# A nanobody against molybdopterin adenylyltransferase

The target was molybdopterin adenylyltransferase from Betaproteobacteria, an enzyme of molybdenum cofactor biosynthesis. The site comprised a helix mixing nonpolar and acidic side chains, the strand and loop leading into it, and a small part of another helix.

Target sequence: MTTPTPNQANAQANAQANEQAPKQANEHAQRQPRKHPDEIVIGLVSISDRAATGVYEDKGIPALQEWLGAALSSPWQVVTRLIQDDAPTISATLIELVDEVGCDLVLTTGGTGPARRDVTPEATLAVATKDMPGFGEQMRQISLNFVPTAILSRQVAVIRETAAHAALIINLPGQPKSIKETLEGLREADPGGTVKVPGIFAAVPYCIDLIGGPYVETNAEVVKAFRPKSAQRAPRPA

Starting nanobody: EVQLVESGGGLVQAGGSLRLSCVASGITLDNRVLAWYRQPPGNERDWVATIYKELLMYADSVKGRFTVSRDNAKNTLYLQMNSLEPEDTATYYCWDVRENIWGQGTLVTVSS

Predicted structure:
């Protein structure tokens, strides 16, 4: 890898000098080729002092892996981390997952409330190149259907982009049952069962497209990914 | 099998120095997030320092006194502790974030 100066300890976005890479087929960051062009690499980060030290069994990562297995119909793999609620460790972990491991998407759980040790949003913003405020707004809108205290949650989403790669990083709610609701959204009970409140994962595949990542497909019975007509890929040949 | 083994702890007078070592087996330490934590007697485990490549981060309570480093040839993470104070008394642990593996710990006692 390189010797670049990380920006974690200073709570400052990592300002990287762009590095020119060999030409690639996309217009975005110069990504490394994948064996399967559609394969998404997903980082799952559980942030919990008690789980990381073995006091409690982490339930966040297993819930995410189960949901992803049901939701994704294109190739995927996961890389997991279980860490304590320390902002420098969180930021360093996010950088490693994006810059070294090459994750296209990183999903975190834990550390998004108002308590003293809830620092995941700050650690996430410290490594960002762009804020993506709509994800946090939508997650709180979904949760408000269940509890008025949803406004206490401080989840953010960001893009981290370097000369070689780009990734979407999303803080998810800390509770496992809330993870599914957040990702899938809520459906009306009315005739037709239409989507009442869209889940955030409906927007994730297209966001990954826009930052130069793989073409992710989903099982529409779990969550239907939205793309405008011009961004839809032709049906795959048999 | 991934293992981390700390050593170098002991009894030291206030103002003194110690260097802790954490030897890894089953992994190589380059390009990993590694950390030192400490657990004072009767207290929770506290973050001390994190290293990732050239990124070095320290808790405010140890900044300027402690230095984290690694030696990739010896597969060893170090914590140099200078100007030790009685408040630094704790069991010190190294931690590999990727595998979520902790060492067994090494006790540092700083007497006044």
């Amino acid at each position: 890898m390189t010797t670049p100066t990380p920006n974690q300890a200073n709570a400052q976005a990592n300002a990287q000098a762009n590095e020119q890479a060999p030409k690639q087929a996309n217009e975005h960051a110069q990504r490394q080729p994948r064996k399967h062009p559609d394969e998404i690499v997903i980082g799952l980060v559980s942030i919990s002092d008690r789980a990381a030290t073995g006091v409690y069994e982490d339930k966040g990562i297993p819930a995410l892996q189960e949901w992803l297995g049901a939701a994704l119909s294109s190739p995927w793999q996961v890389v997991t981390r279980l860490i304590q609620d320390d902002a420098p460790t969180i930021s360093a972990t996010l950088i490693e997952l994006v810059d070294e491991v090459g994750c296209d998407l990183v999903l975190t759980t834990g550390g998004t409330g108002p308590a003293r040790r809830d620092v995941t949003p700050e650690a996430t913003l410290a490594v960002a190149t762009k804020d993506m405020p709509g994800f946090g707004e939508q997650m709180r809108q979904i949760s408000l259907n269940f509890v008025p205290t949803a406004i206490l949650s401080r989840q953010v989403a960001v893009i981290r982009e370097t000369a070689a790669h780009a990734a979407l990083i999303i803080n998810l709610p800390g509770q496992p049952k809330s993870i599914k609701e957040t990702l899938e959204g809520l459906r009306e009970a009315d005739p037709g069962g239409t989507v009442k409140v869209p889940g955030i994962f409906a927007a994730v595949p297209y966001c990954i497209d826009l930052i130069g990542g793989p073409y992710v497909e989903t099982n529409a019975e779990v969550v239907k990914a939205f793309r405008p007509k011009s961004a839809q890929r032709a049906p795959r040949p048999a | 099998e991934v293992q981390l083994v700390e050593s170098g702890g002991g009894l030291v007078q206030a103002g003194g120095s110690l260097r802790l070592s954490c030897v890894a087996s089953g992994i190589t330490l380059d390009n990993r997030v590694l950390a030192w934590y400490r657990q004072p007697p009767g207290n929770e485990r506290d973050w001390v320092a994190t290293i990732y490549k050239e990124l070095l981060m320290y808790a405010d309570s140890v900044k300027g006194r402690f230095t984290v480093s690694r030696d990739n040839a010896k597969n060893t993470l170090y914590l140099q502790m200078n100007s030790l104070e009685p408040e630094d008394t704790a069991t010190y642990y190294c931690w590999d974030v990727r595998e979520n593996i902790w060492g067994q710990g090494t006790l540092v006692t700083v007497s006044s």

Every structure and binding outcome described here came from computational prediction, and none was measured. Residues are numbered sequentially along each chain, without an antibody numbering scheme. Each design made one substitution in the incumbent, the best nanobody up to that point, and was compared with it.

## CDR3 and the edge of CDR2

R98N made predicted binding stronger. In CDR3, the binder's Arg98 had formed a salt bridge with target Glu96, but it also lay against target Arg81, bringing like charges together. Asn98 still rested on Arg81 and hydrogen-bonded to Glu96, so the neutral amide probably relieved repulsion while preserving a polar link. Elsewhere, binder Trp95 gained contact with target Gln84, binder Val97 met target Thr89, and binder Asn100 formed a hydrogen bond to the backbone of target Ala52. This design became the incumbent.

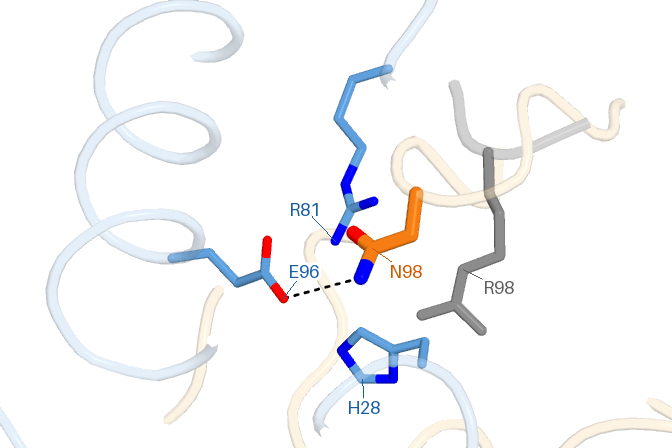
R98N is shown with the old side chain in gray, the new one in orange, and target His28, Arg81 and Glu96 in blue. Here and below, any dashes link polar atoms that lie close in one sampled model; a bond that most other predictions lack is treated as absent in the text.

With N98Y, predicted binding was much weaker. Asn98 had fitted against target Arg81 and Glu96, whereas the tyrosine variant could not be placed reliably on the target, leaving no new contacts to interpret. The aromatic ring may have been too bulky and rigid for a space that accepted a small amide or a flexible arginine. Asn98 stayed.

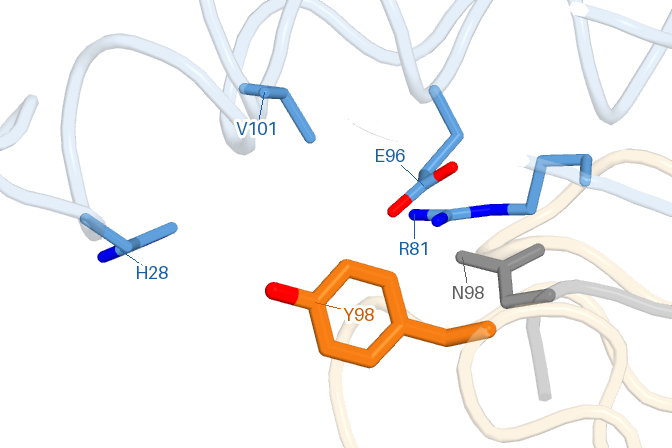
N98Y is shown with target His28, Arg81, Glu96 and Val101.

L55T, in CDR2, weakened predicted binding sharply. The binder's Leu55 had leaned on Ala13 in the target's N-terminal stretch, and with threonine the arrangement of the complex became uncertain. A shorter, more polar side chain offers less hydrophobic surface, although that modest contact hardly explains so large a loss. Leucine was retained.

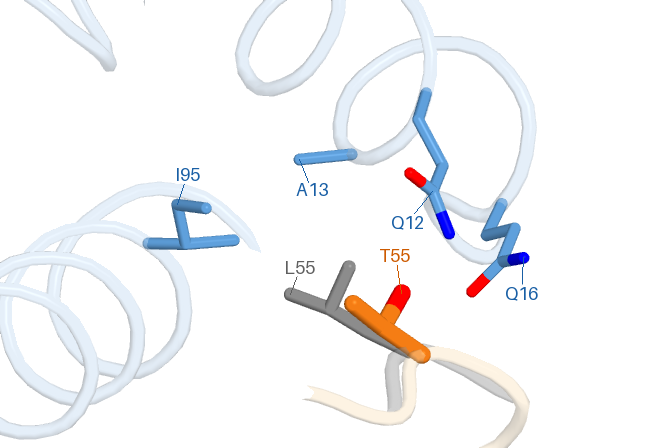
L55T is laid onto the earlier design's pose, beside target Gln12, Ala13, Gln16 and Ile95.

Predicted binding was also far weaker after N98D. Aspartate is nearly the size of asparagine, but it is negatively charged and lacks the amide hydrogens that Asn98 could offer target Glu96. No trustworthy complex emerged. Repulsion from Glu96 plausibly outweighed any attraction to target Arg81, and the incumbent stood.

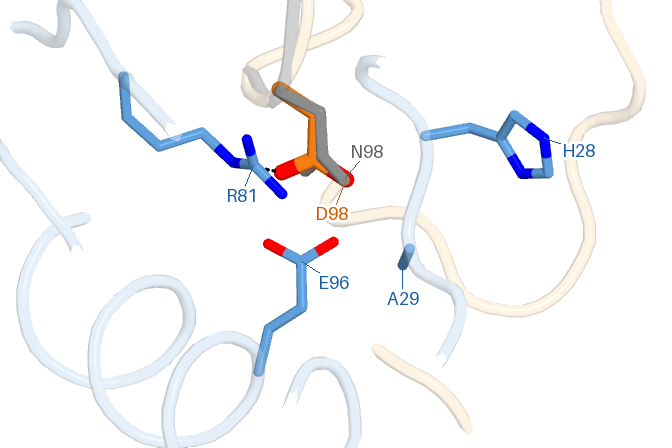
N98D appears with target His28, Ala29, Arg81 and Glu96.

## Along CDR1 and CDR3

T28S left predicted binding about the same. Neither threonine nor serine at this CDR1 position made lasting contact with the target, so removing a methyl group had little to disturb. The nanobody shifted its position, and the substitution was not kept.

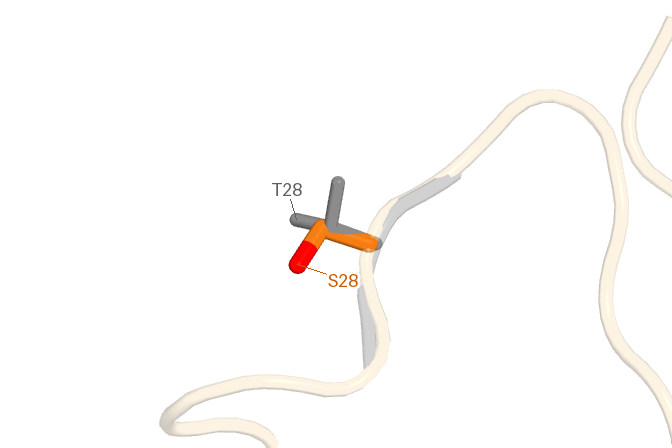
T28S is shown with the old binder laid onto the new pose and no target residue near enough to draw.

E99Q made no appreciable difference to predicted binding. Although it followed Asn98 directly in CDR3, the binder's Glu99 had no steady partner on the target, and neither did glutamine. Adjacent loop residues can have very different surroundings, and this charge seemed to matter little. The incumbent kept Glu99.

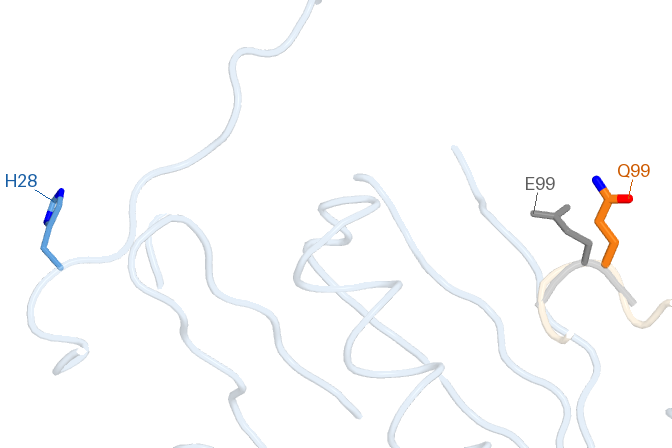
E99Q is shown near target His28.

## CDR2 on the helix and CDR3 beside the strand

Y52R gave much weaker predicted binding. The binder's Tyr52, in CDR2, had lain against Ile95 and Glu96 of the target helix, and the arginine variant found no dependable placement. Arginine might look attractive beside a glutamate, but it probably could not replace the broad ring packed against these residues. Tyr52 remained.

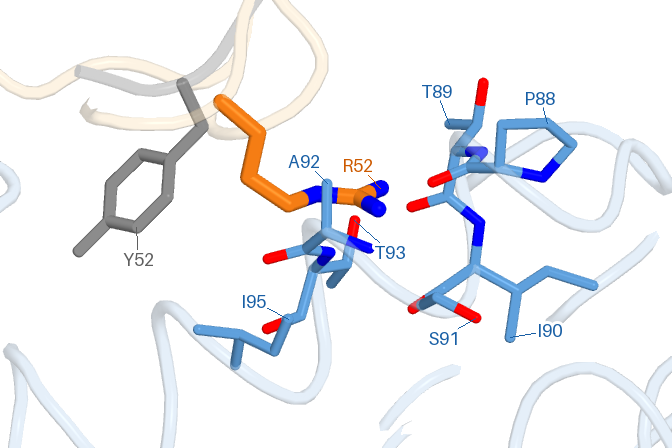
Y52R is laid onto the earlier design's pose, with target residues including Pro88, Thr89, Ala92 and Ile95.

After N100Q, predicted binding became far weaker. The binder's Asn100 had hydrogen-bonded to the backbone of target Ala52 and nestled against that residue and target Leu82. Glutamine carries the same amide one methylene farther out, yet its complex was too uncertain to read. A backbone partner has little freedom to adjust, so the extra reach may have spoiled the geometry. The substitution was discarded.

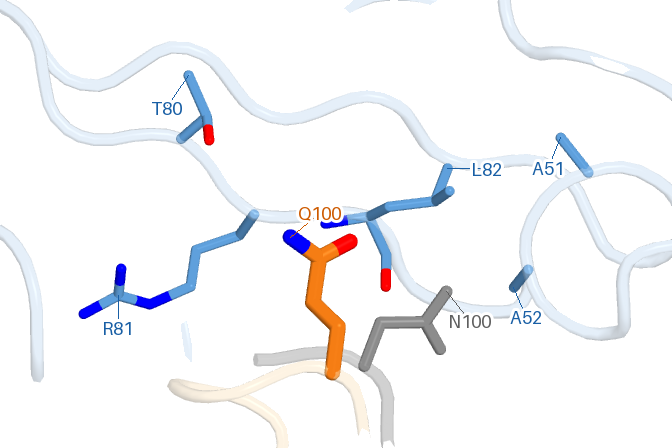
N100Q appears with target Ala51, Ala52, Thr80, Arg81 and Leu82.

M57W strengthened predicted binding. In CDR2, Met57 had touched target Pro88, while Trp57 covered both Pro88 and Ala92, a helical turn apart. Proline and alanine present a compact nonpolar surface, which the broad indole ring probably buried more fully. The nanobody shifted and its Thr50 lost a hydrogen bond to target Thr89, apparently an affordable loss. Trp57 joined Asn98 in the new incumbent.

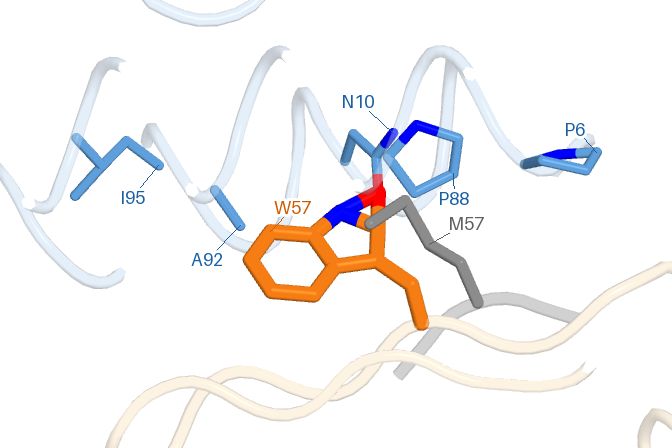
M57W is shown with target Pro6, Asn10, Pro88, Ala92 and Ile95.

## Around target Glu96

V33T made predicted binding much weaker. The binder's Val33, in CDR1, had sat against target Ala92 and Glu96, and the threonine variant had no reliable binding geometry. Threonine closely matches valine in shape but exchanges a methyl for a hydroxyl. Burying a hydroxyl without a good hydrogen-bond partner is costly, which may explain the result. Val33 was kept.

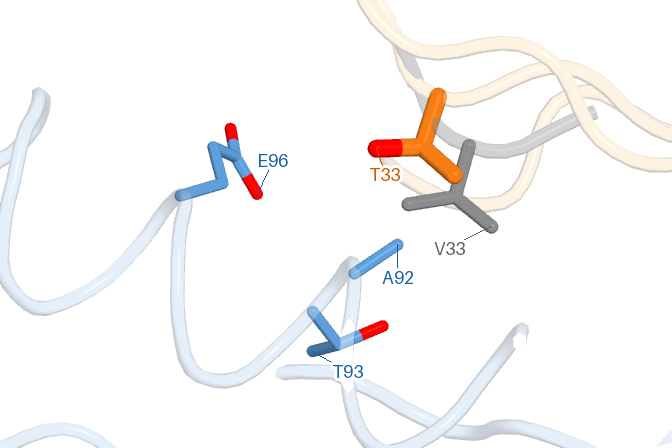
V33T is shown beside target Ala92, Thr93 and Glu96.

N98E led to far weaker predicted binding. Where Asn98 had touched target Arg81 and hydrogen-bonded to target Glu96, glutamate yielded no credible complex. Acids of different lengths had now fared alike, suggesting that negative charge near Glu96 was their shared difficulty. The incumbent was unchanged.

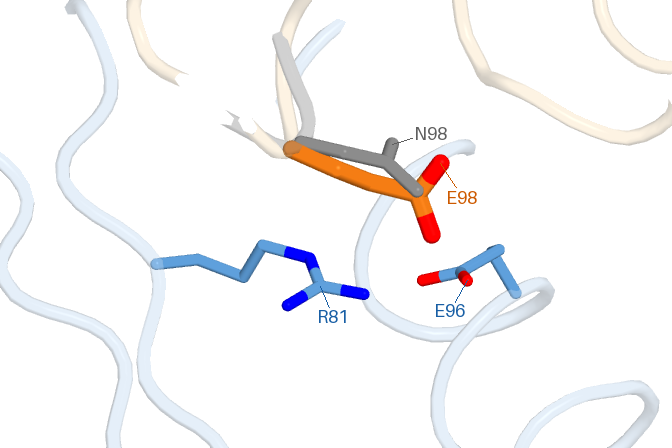
N98E is laid onto the earlier design's pose, with target Arg81 and Glu96.

Predicted binding held roughly steady with N31G. In the starting design, Asn31 of CDR1 had hydrogen-bonded to target Glu100, but in the incumbent it only grazed target Glu96 and Glu100. Glycine brushed Glu96 in a shifted pose. The side chain apparently contributed little by this stage, showing why contacts need rechecking as a design evolves. Asn31 stayed.

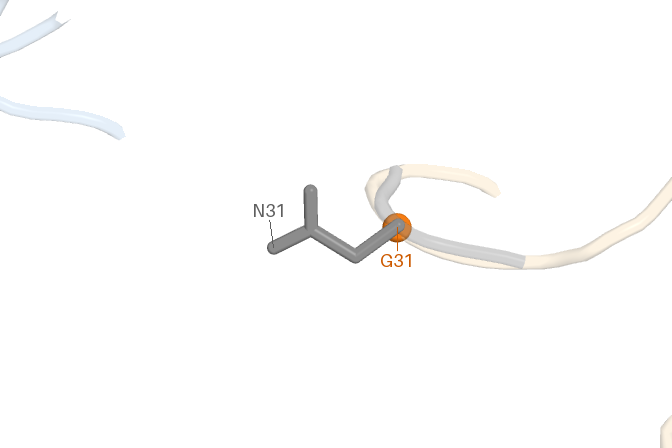
N31G is shown with the old binder laid onto the new pose and no target residue within drawing distance.

## The start of the helix and the CDR1 and CDR2 loops

T50I produced stronger predicted binding. Having lost its hydrogen bond, Thr50 of CDR2 had only skimmed target Thr89 and Ala92. Ile50 packed against target Pro88 and Thr89, so a larger nonpolar side chain probably made better use of space held by an underused hydroxyl. As the pose shifted, binder Val97 lost contact with target Thr89, and the framework's Asp46 came near the like charge of target Asp86. Even so, this design became the incumbent, carrying Ile50 with Trp57 and Asn98.

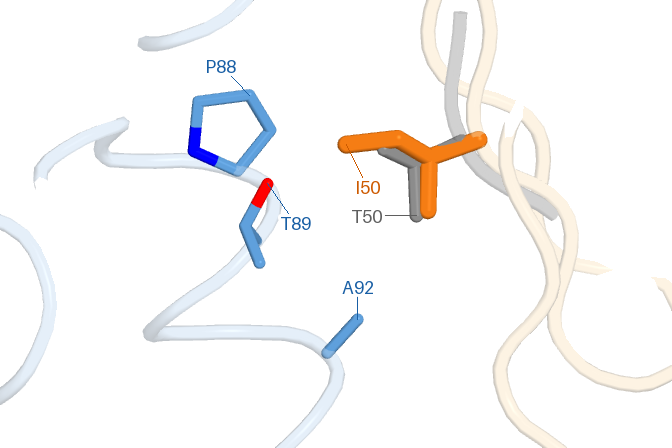
T50I appears with target Pro88, Thr89 and Ala92.

With E54D, predicted binding was essentially unchanged. Glu54 in CDR2 had no persistent contact with the target, and aspartate, shorter but equally charged, made none either. The substitution was not carried forward.

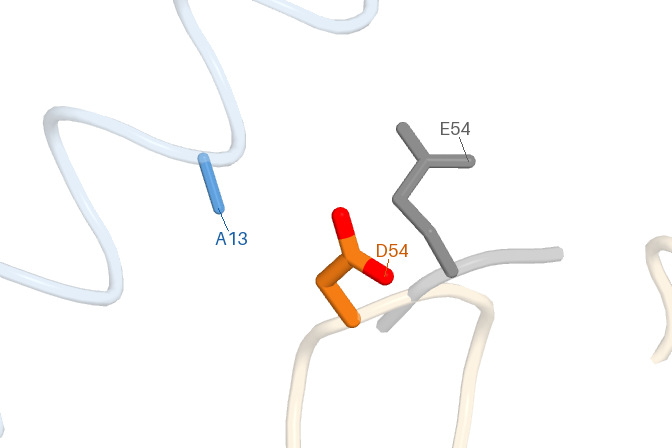
E54D is shown near target Ala13.

D30S had little effect on predicted binding. Removing a negative charge from CDR1 might seem useful against an acidic helix, but neither Asp30 nor Ser30 engaged the target steadily. The pose moved without evident benefit, and Asp30 remained.

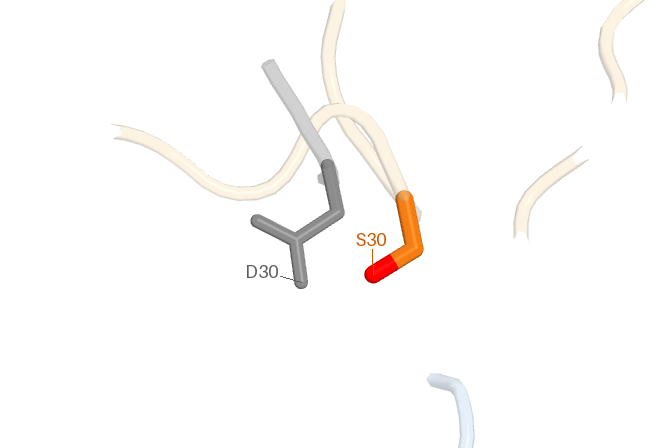
D30S is shown with the old binder laid onto the new pose and no target residue close enough to include.

Much weaker predicted binding followed V33N. The binder's Val33 had packed against target Ala92 and Glu96, and with asparagine the nanobody could not be positioned with any certainty. Together with the threonine result, this suggested that the position needed nonpolar packing, despite the nearby acid. Valine was retained.

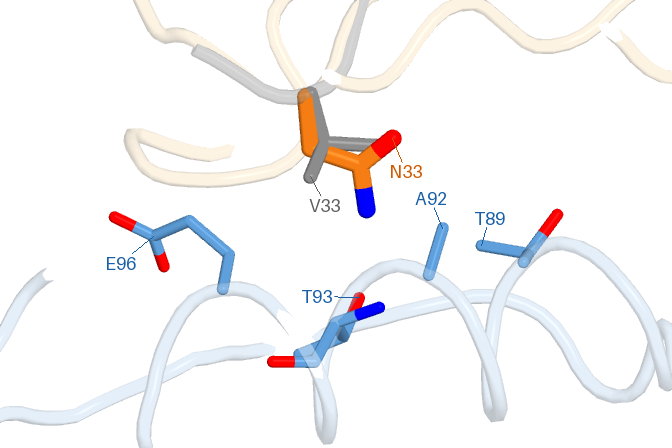
V33N is laid onto the earlier design's pose, beside target Thr89, Ala92, Thr93 and Glu96.

Y58V left predicted binding near that of the incumbent. Unlike its CDR2 neighbour Trp57, Tyr58 had no stable contact with the target, and valine gained none, although the pose shifted. The ring seemed dispensable for this interface, but the substitution offered no advantage and was not kept.

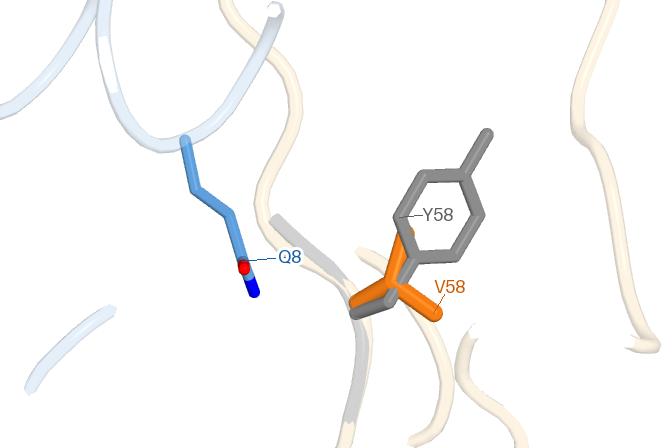
Y58V is shown near target Gln8.

## The whole interface

The best design was T50I+M57W+R98N. Its predicted binding was far stronger than that of the starting nanobody, and its interface was modelled with confidence.

Final nanobody: EVQLVESGGGLVQAGGSLRLSCVASGITLDNRVLAWYRQPPGNERDWVAIIYKELLWYADSVKGRFTVSRDNAKNTLYLQMNSLEPEDTATYYCWDVNENIWGQGTLVTVSS

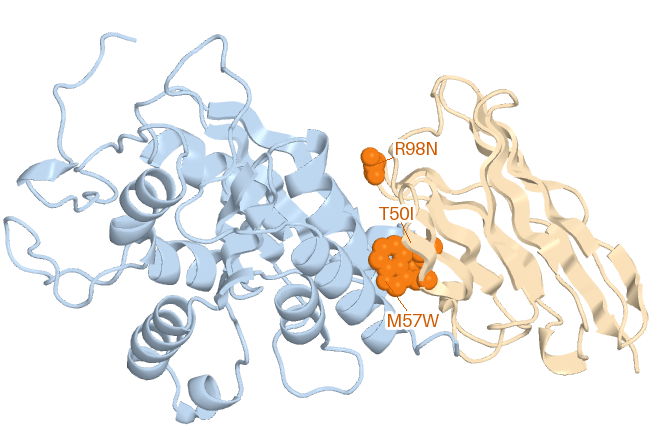
The final complex is shown with the target in pale blue, the binder in pale orange and the side chains of T50I+M57W+R98N as orange spheres.

The predictions favored nonpolar coverage of the target helix. Binder Ile50 and Trp57 supplied a branched aliphatic chain and a broad ring over target Pro88, Thr89 and Ala92. Farther along, target Ala92, Ile95 and Glu96 were met by the binder's small hydrophobic Val33, aromatic Tyr52 and aliphatic Leu55. The binder's aromatic Tyr37, Trp47, Trp95 and Trp102 lined the target stretch from Ile83 to Thr89, and its Lys53 formed a salt bridge with target Glu100, although none of these was tested by substitution.

In CDR3, the predictions favored short neutral amides: Asn98 beside the opposite charges of target Arg81 and Glu96, and Asn100 at the backbone of target Ala52. Binder positions 28, 30, 31, 54, 58 and 99 tolerated the substitutions tried but gained nothing from them. The changes to avoid, as modelled, were an acid or a bulky ring at binder position 98, a longer amide at 100, polar side chains at 33, arginine at 52 and threonine at 55.